Scientist: The target is an effector binding domain-containing protein from Clostridioides difficile.

Target sequence: MIDIAIGSGFESSEAFSRAFKSIYKVSPIEYRKNRIDVFVGKKKKLELDFMRHLVGNITIKPVIKEIEKIKVIGIKDKVILENNSLPDLWEKFRKVHHIVPNTLPSKRVFGICEAISEIHLVSESMEFNEIIGLEVNSYDVIPNSFVSKTIKEGKYAIFTHTGSLDNLDKTYEYIWGTWLLSSKEELDIRDDFEVYDERFLGPSNVNSQIDIYIPIK

Starting binder: MDVLEFFDEDDSGDKIAKMSRIRQFYSRFKIKVYAIRKALADTDDEDEFKALVFEAFLRTRKELRR

The predicted pose of the binder on its target:
Amino acid sequence: MIDIAIGSGFESSEAFSRAFKSIYKVSPIEYRKNRIDVFVGKKKKLELDFMRHLVGNITIKPVIKEIEKIKVIGIKDKVILENNSLPDLWEKFRKVHHIVPNTLPSKRVFGICEAISEIHLVSESMEFNEIIGLEVNSYDVIPNSFVSKTIKEGKYAIFTHTGSLDNLDKTYEYIWGTWLLSSKEELDIRDDFEVYDERFLGPSNVNSQIDIYIPIK
Amino acid sequence: MDVLEFFDEDDSGDKIAKMSRIRQFYSRFKIKVYAIRKALADTDDEDEFKALVFEAFLRTRKELRR
Repeated sequence: MIDIAIGSGFESSEAFSRAFKSIYKVSPIEYRKNRIDVFVGKKKKLELDFMRHLVGNITIKPVIKEIEKIKVIGIKDKVILENNSLPDLWEKFRKVHHIVPNTLPSKRVFGICEAISEIHLVSESMEFNEIIGLEVNSYDVIPNSFVSKTIKEGKYAIFTHTGSLDNLDKTYEYIWGTWLLSSKEELDIRDDFEVYDERFLGPSNVNSQIDIYIPIK
Repeated sequence: MDVLEFFDEDDSGDKIAKMSRIRQFYSRFKIKVYAIRKALADTDDEDEFKALVFEAFLRTRKELRR
């Protein structure tokens, strides 16, 4: 328990126990020791009810879909907590995206968080890769400083965010704080990504839509 | 209209920065979820997995809101 709590970025097992108890009304130790399923007989419903209180709003139910592989050409950077390079990556892509060859007519834009196949411990300088790119039908030409990225085929939970990107935190809070914990779906080690297509009407438009793809088994 | 033209708007910079920050935090959270699943692989204790993931989520959200 203590080693796992430290690996998850918690300050101490006591802080973990307090937060757990405030939400689930029992300590983690009491939960394990007594097999007090705070969710006895109604685990999924009770869990959902508690998470609704924490998140505030319920977003739409995801669409579960098998998708074929997707070819992307884009730009890539490493992202660390101390230096958030994502805004710079978006700014750079905005300036160079016209160079990407063989784009599909839809011109779907992808923001991709590359999966890391092996994570042992969380550290303050932990890195991950982000790719911003355009859907293409071929890798025949890859311009200098660009990369190819193939999104793997398979099953995804697809969440549609509607409205201003100012509210994107609420959508992600639902996905990771409510849906993941209440779902029978199991997270798979593949990329997650956002898709910007013709339904995206700008970062402030109340009718604008983007899709968030979460890989599942 | 090309979806990338919307990122050229003068008032989009602050929203792109906020979106990027939200993505950064939840991308790191996803990595924590994988680490927790791996750490519990031998126990097959789904309730403990969910408890640890929930605590990591609360920390991520608290940090994001600063």

Colleague: Every structure and outcome here is computed, and none has been confirmed by experiment.

Scientist: The binder's K30 lies against the target's W176 and forms a salt bridge with D192. What does K30->F do?

Colleague: The predicted effect is strongly negative, and the binder has no reliable placement. Phenylalanine cannot pair with the target's D192, so the charge probably matters. We keep the starting sequence as the working design.

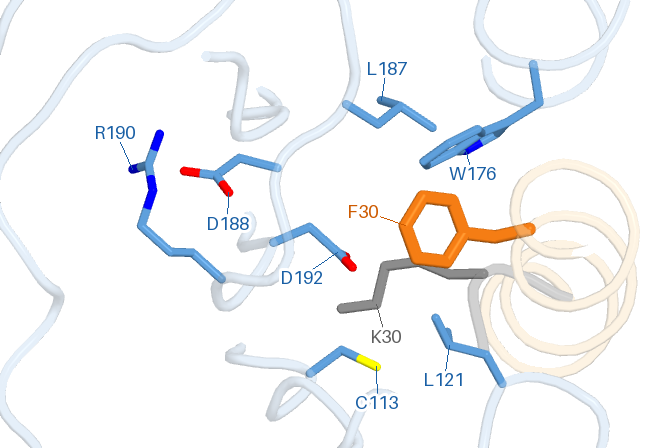
K30->F near the target's W176 and D192, with the old side chain gray, the new one orange and target residues blue. The close-ups each come from a single predicted structure, whose polar contacts are dashed; the text follows the consensus of the predictions, so the two can differ.

Scientist: What about V3->A/L4->S/K50->L? On the target, V3 touches V109, Y196, D197 and F200, L4 touches F93, H97 and V109, and K50 hydrogen-bonds to the backbone of L181.

Colleague: Computed binding goes down sharply, again without a trustworthy pose. Smaller side chains may leave that largely hydrophobic patch uncovered, and leucine cannot make lysine's hydrogen bond. Either could be responsible.

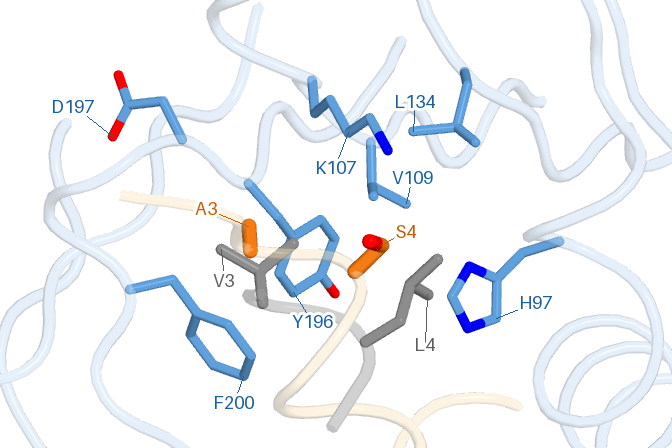
V3->A/L4->S near the target's H97, V109, Y196 and F200.

Scientist: S20, in the binder's second helix, rests against the target's L86 and P87. How does S20->T fare?

Colleague: It is predicted to bind better and becomes the working design. The pose shifts, bringing T20 against the target's V79. Threonine keeps a hydroxyl and adds a methyl group, which plausibly suits these nonpolar neighbors.

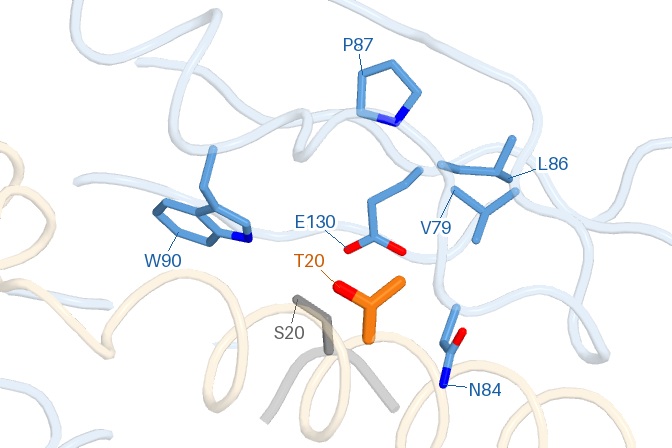
S20->T near the target's V79, L86 and P87.

Scientist: And K50->I alone, where the binder's lysine hydrogen-bonds to the backbone of the target's L181?

Colleague: That is predicted to be very damaging. The binder moves, and isoleucine only grazes the target's L181. The lost hydrogen bond is a likely cause, and would fit the earlier leucine result too.

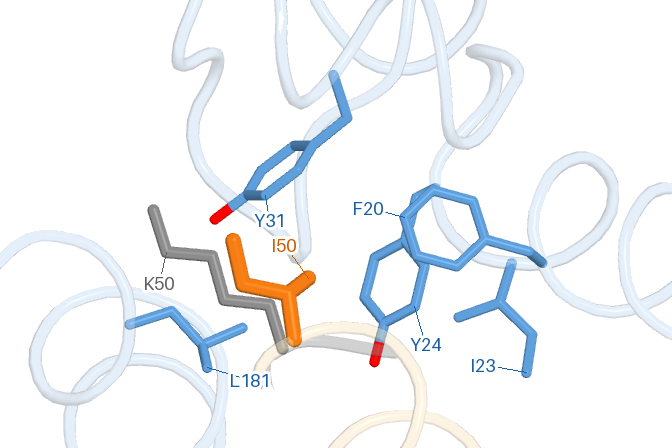
K50->I near the target's Y31 and L181.

Scientist: The binder's K15 forms a salt bridge with the target's D166 and touches P203 and S204. What happens with K15->Y?

Colleague: It is predicted to diminish binding greatly, and no dependable pose emerges. Tyrosine removes the charge and adds a rigid ring, and either may be a poor match here.

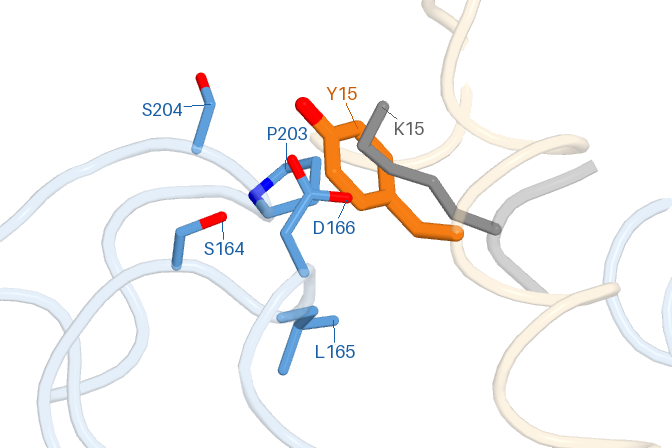
K15->Y near the target's D166, P203 and S204.

Scientist: Consider D2->R/S12->H/M19->L. D2 hydrogen-bonds to the target's H97, S12 brushes its P203, and M19 lies against its W90 and L168.

Colleague: This design is predicted to bind far worse. In a shifted pose, R2 has no lasting partner, H12 meets the target's P203, and L19 touches its L165 and L168 but leaves W90. Losing the hydrogen bond or the tryptophan contact could outweigh the gains.

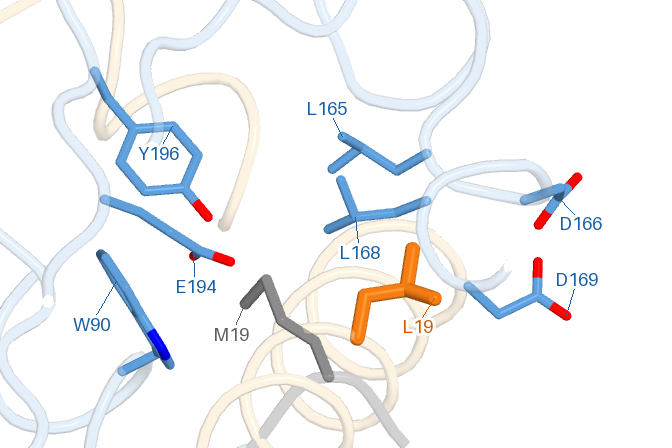
M19->L near the target's W90, L165 and L168.

Scientist: What of D8->E/K30->F/F54->A? D8 pairs with the target's R94, K30 pairs with its D192 and hydrogen-bonds to its R190 backbone, and F54 touches its F39 and L181.

Colleague: The predicted effect is heavily negative, with the binder's position uncertain. K30->F did the same alone in the starting sequence, so this says little about the other changes.

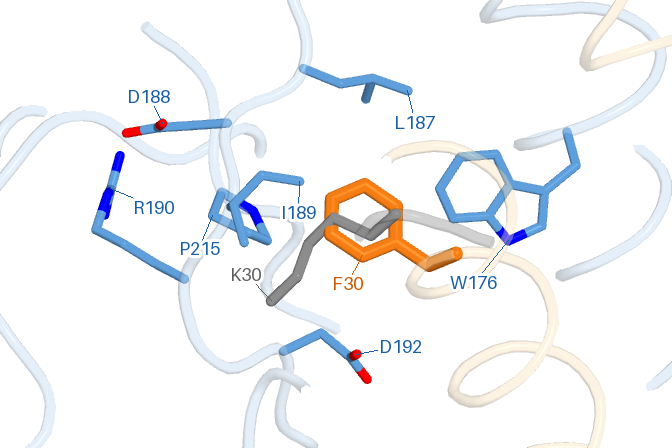
K30->F near the target's W176, R190 and D192.

Scientist: Suppose the only change is M19->K, at the methionine beside the target's W90 and L168.

Colleague: It is predicted to be tolerated, with no real gain, so methionine stays. Lysine keeps those contacts, forms a salt bridge with the target's E194 and hydrogen-bonds to its Y196. Its long chain probably stands in for methionine, while the new bonds may only repay the cost of burying a charge.

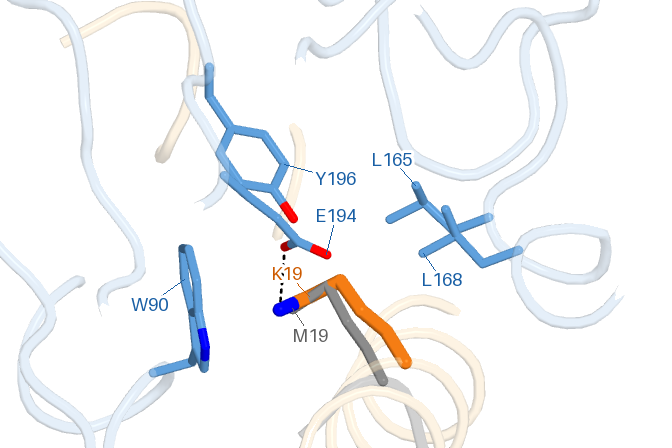
M19->K near the target's W90, L168, E194 and Y196.

Scientist: E48, in the binder's third helix, has no consistent contact. What does E48->Y do?

Colleague: Computed binding stays about level. Tyrosine reaches the target's I4, but the binder's D8 loses its salt bridge with the target's R94, so the effects may cancel. The change is not kept.

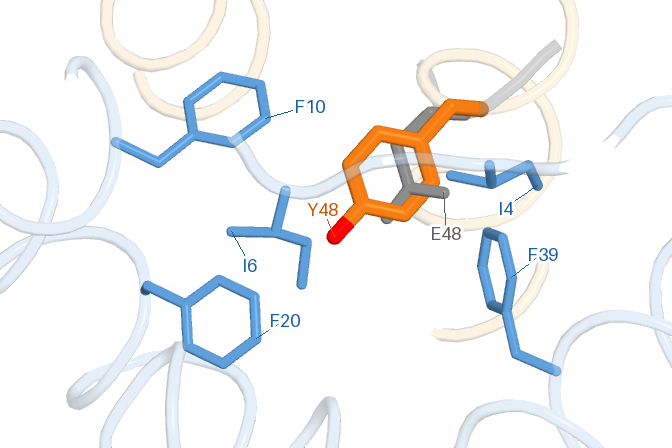
E48->Y near the target's I4, with the old binder laid onto the new pose.

Scientist: How about Q24->L/Y34->L/E48->L? Q24 touches the target's V79, L81, C113 and F128 and hydrogen-bonds to E130. Y34 touches the target's I189, and E48 has no regular partner.

Colleague: Together they are predicted to boost binding, giving a new working design. L24 sits against the target's L81 and F128, L34 spreads across its I119, L187, D188 and I189, and L48 skims its Y31 and R32. The binder's R37 also gains a salt bridge with the target's E186. A better hydrophobic fit is plausible, but no single change can take the credit.

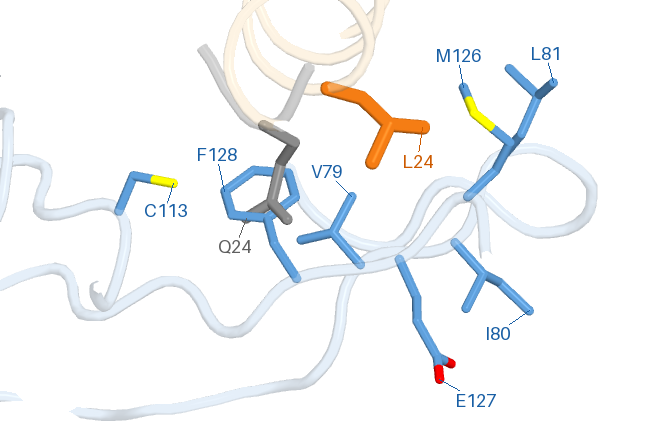
Q24->L near the target's V79, L81, C113 and F128.

Scientist: Take F7->Y/K15->R/R59->H. F7 touches the target's W90, Y196 and F200, K15 pairs with its D166, and R59 just reaches its I23.

Colleague: Computed binding goes down a long way. Y7 keeps only the target's W90, R15 retains the salt bridge but loses the target's S204, and H59 has no stable contact. The binder's M19 also leaves W90. Tyrosine's hydroxyl may disturb the aromatic cluster, though the changes cannot be separated.

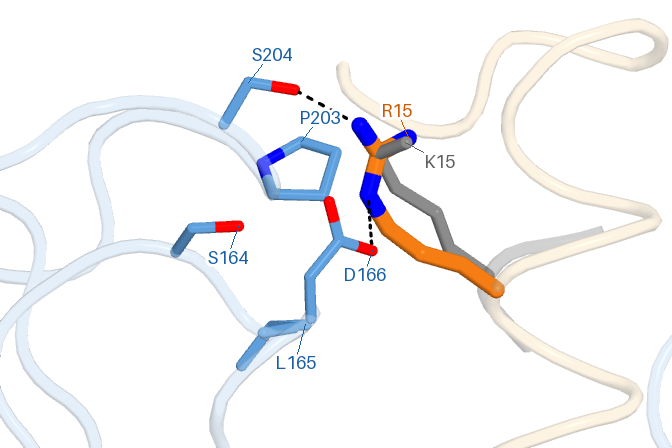
K15->R near the target's D166, P203 and S204.

Scientist: And Y26->N/K30->W/A51->W? Y26 lies against the target's Y172 and W176, K30 pairs with its D192, and A51 grazes its F39.

Colleague: This one is predicted to bind worse. The pose shifts and N26 hydrogen-bonds to the target's W176. W30 spreads from that residue to the target's L187, I189 and P215, while W51 meets its F39 and L181. The extra packing may not make up for K30's lost polar bonds, consistent with the phenylalanine results.

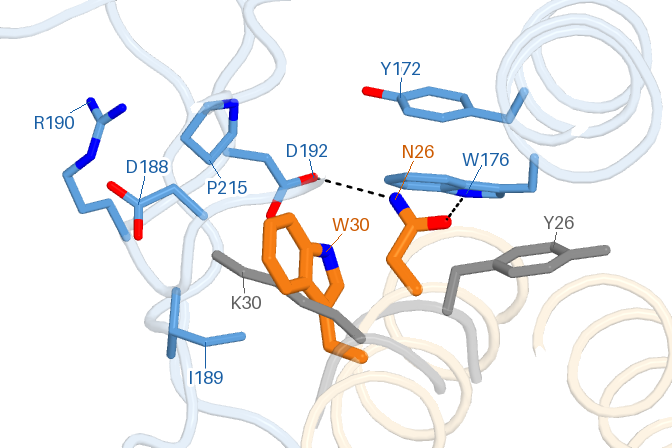
K30->W/Y26->N near the target's Y172, W176 and D192.

Scientist: What follows from L4->Y/S12->E/A17->L? L4 touches the target's W90, F93, R94, H97 and V109, S12 brushes its P203, and A17 has no steady partner.

Colleague: The predicted effect is neutral, so we keep the working design. Y4 trades the target's W90 and R94 for L134, E12 hydrogen-bonds to its S204, and L17 lightly meets its N84 and P87. Binder position 4 seems to have room for a ring.

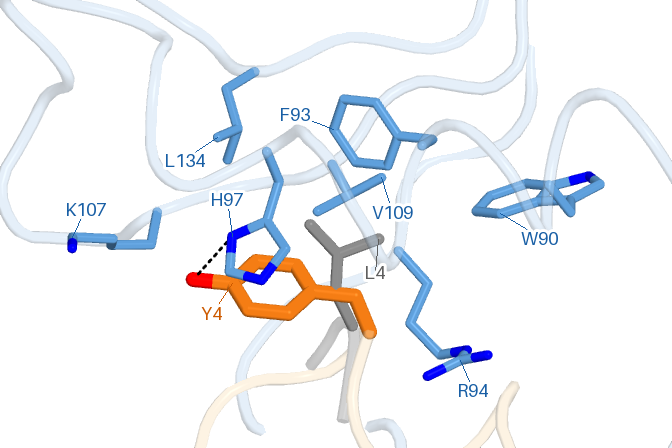
L4->Y near the target's F93, H97, V109 and L134.

Scientist: What about E9->D/L52->E/F54->M? E9 skims the target's G202 and P203, L52 touches its F20 and Y24, and F54 touches its L46 and L181.

Colleague: These are predicted to be tolerated, without benefit. D9 and E52 lose their contacts, while M54 touches the target's F39 and L181. Methionine probably preserves enough hydrophobic bulk, and L52's contacts look dispensable.

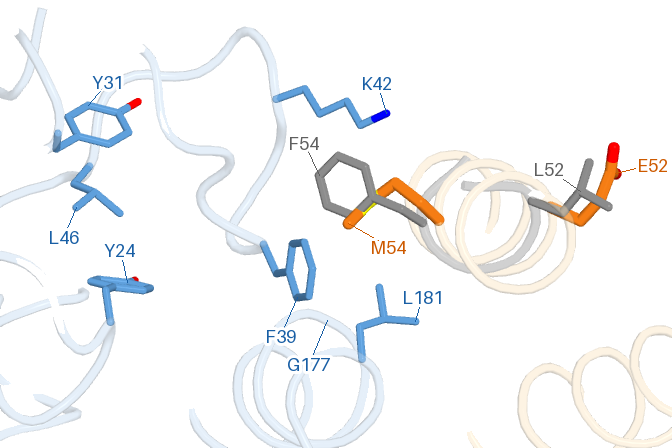
F54->M/L52->E near the target's Y24, F39, L46 and L181.

Scientist: Then D8->Q/A17->S/T43->N? D8 pairs with the target's R94 but sits near its negatively charged E91. A17 has no lasting contact, and T43 grazes the target's R32.

Colleague: Computed binding hardly moves, and nothing is carried forward. Q8 still touches the target's R94, S17 brushes its N84 and P87, and N43 makes no regular contact. Removing the charge at position 8 ends both an attraction and a repulsion, which may balance.

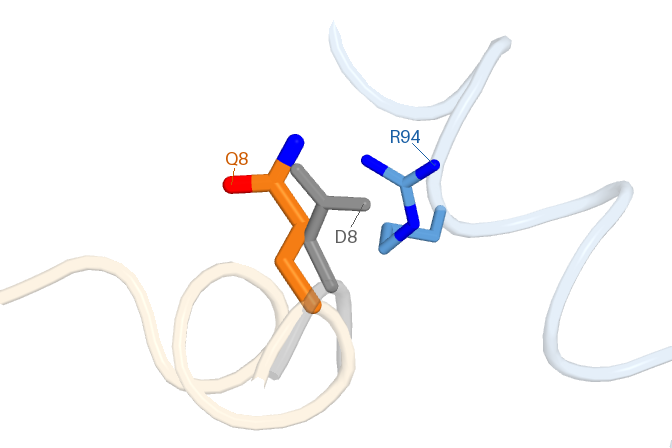
D8->Q beside the target's R94.

Scientist: How does L24->I/R28->S/F29->K fare? L24 touches the target's L81 and F128, R28 its M126, and F29 its W176.

Colleague: It is predicted to diminish binding severely. I24 adds the target's V79 and C113, and S28 meets its F128, but K29 loses its W176. Salt bridges to the target's E186 and K42 also disappear. The missing aromatic contact is one plausible cause among several.

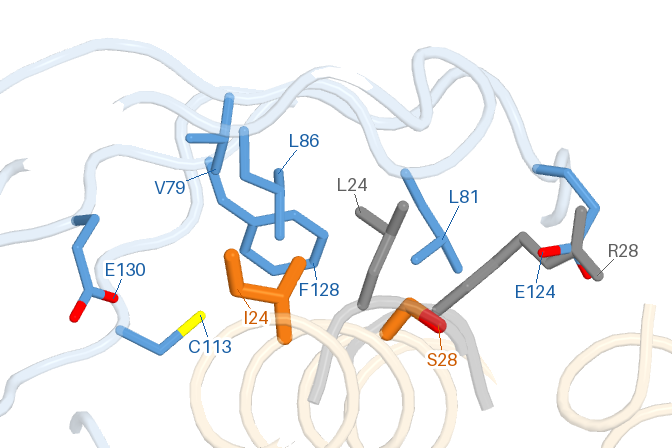
L24->I/R28->S near the target's V79, L81, C113 and F128.

Scientist: The binder's I31 rests against the target's V122. What does I31->R do?

Colleague: It is predicted to be damaging. Arginine makes only glancing contact with the target's I116 and E127, and the binder's M19 again leaves the target's W90. A long charged chain probably fits this hydrophobic spot poorly.

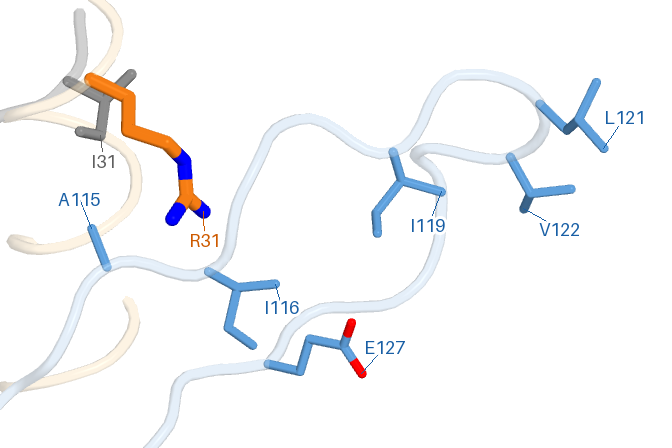
I31->R near the target's I116, V122 and E127.

Scientist: And K38->R/L52->V/R61->L? K38 has no consistent partner, L52 touches the target's F20 and Y24, and R61 its E173.

Colleague: Predicted binding is essentially unchanged, so the working design stands. R38 remains unpaired, V52 only brushes the target's F20, and L61 still touches its E173. Position 61 apparently does not need a charge.

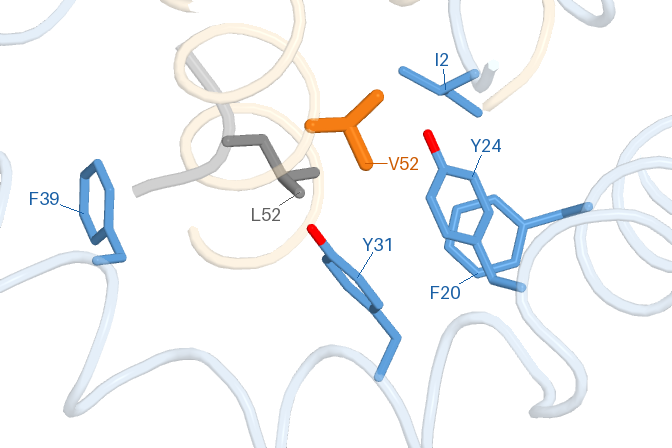
L52->V near the target's F20 and Y24.

Scientist: Which design comes out best overall?

Colleague: The one carrying S20->T/Q24->L/Y34->L/E48->L. It is predicted to bind far better than the start, with a confidently modelled interface, though whether it really binds is unknown.

Final binder: MDVLEFFDEDDSGDKIAKMTRIRLFYSRFKIKVLAIRKALADTDDEDLFKALVFEAFLRTRKELRR

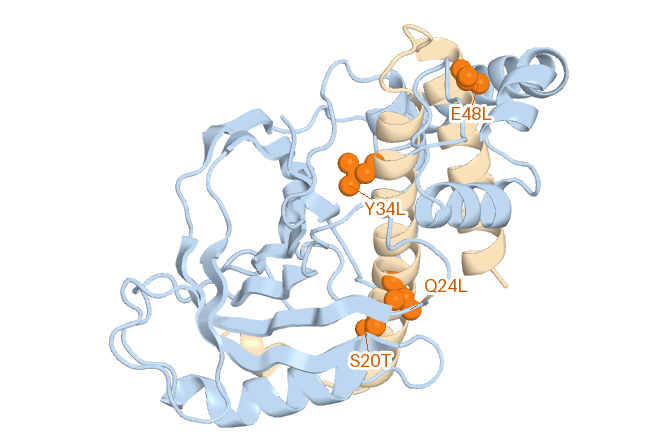
The final complex, with the target pale blue, the binder pale orange and side chains that differ from the start as orange spheres.

Scientist: So what does this target want from a binder?

Colleague: The predictions favor broad hydrophobic contact anchored by lysines. The binder's K30 reaches the target's D192, K15 its D166, and K50 the backbone of its L181. A single uncharged replacement at any of them is predicted to be very costly.

Along the binder's second helix, they favor threonine at 20 and a hydrophobic residue at 31. Leucines at 24 and 34 face hydrophobic patches, though their benefit appears only as a set with L48. Position 19 takes methionine or lysine, both long enough to reach the target's W90. With less certainty, since they changed only in groups, the predictions favor keeping the binder's V3, F7 and a bulky residue at 4 against the target's V109, W90 and F200, and its Y26 and F29 against the target's W176.

Binder positions 8, 17, 52 and 61 look permissive. The predictions argue against trading the anchoring lysines for hydrophobic bulk, putting arginine at 31, or assuming that an added contact means stronger binding.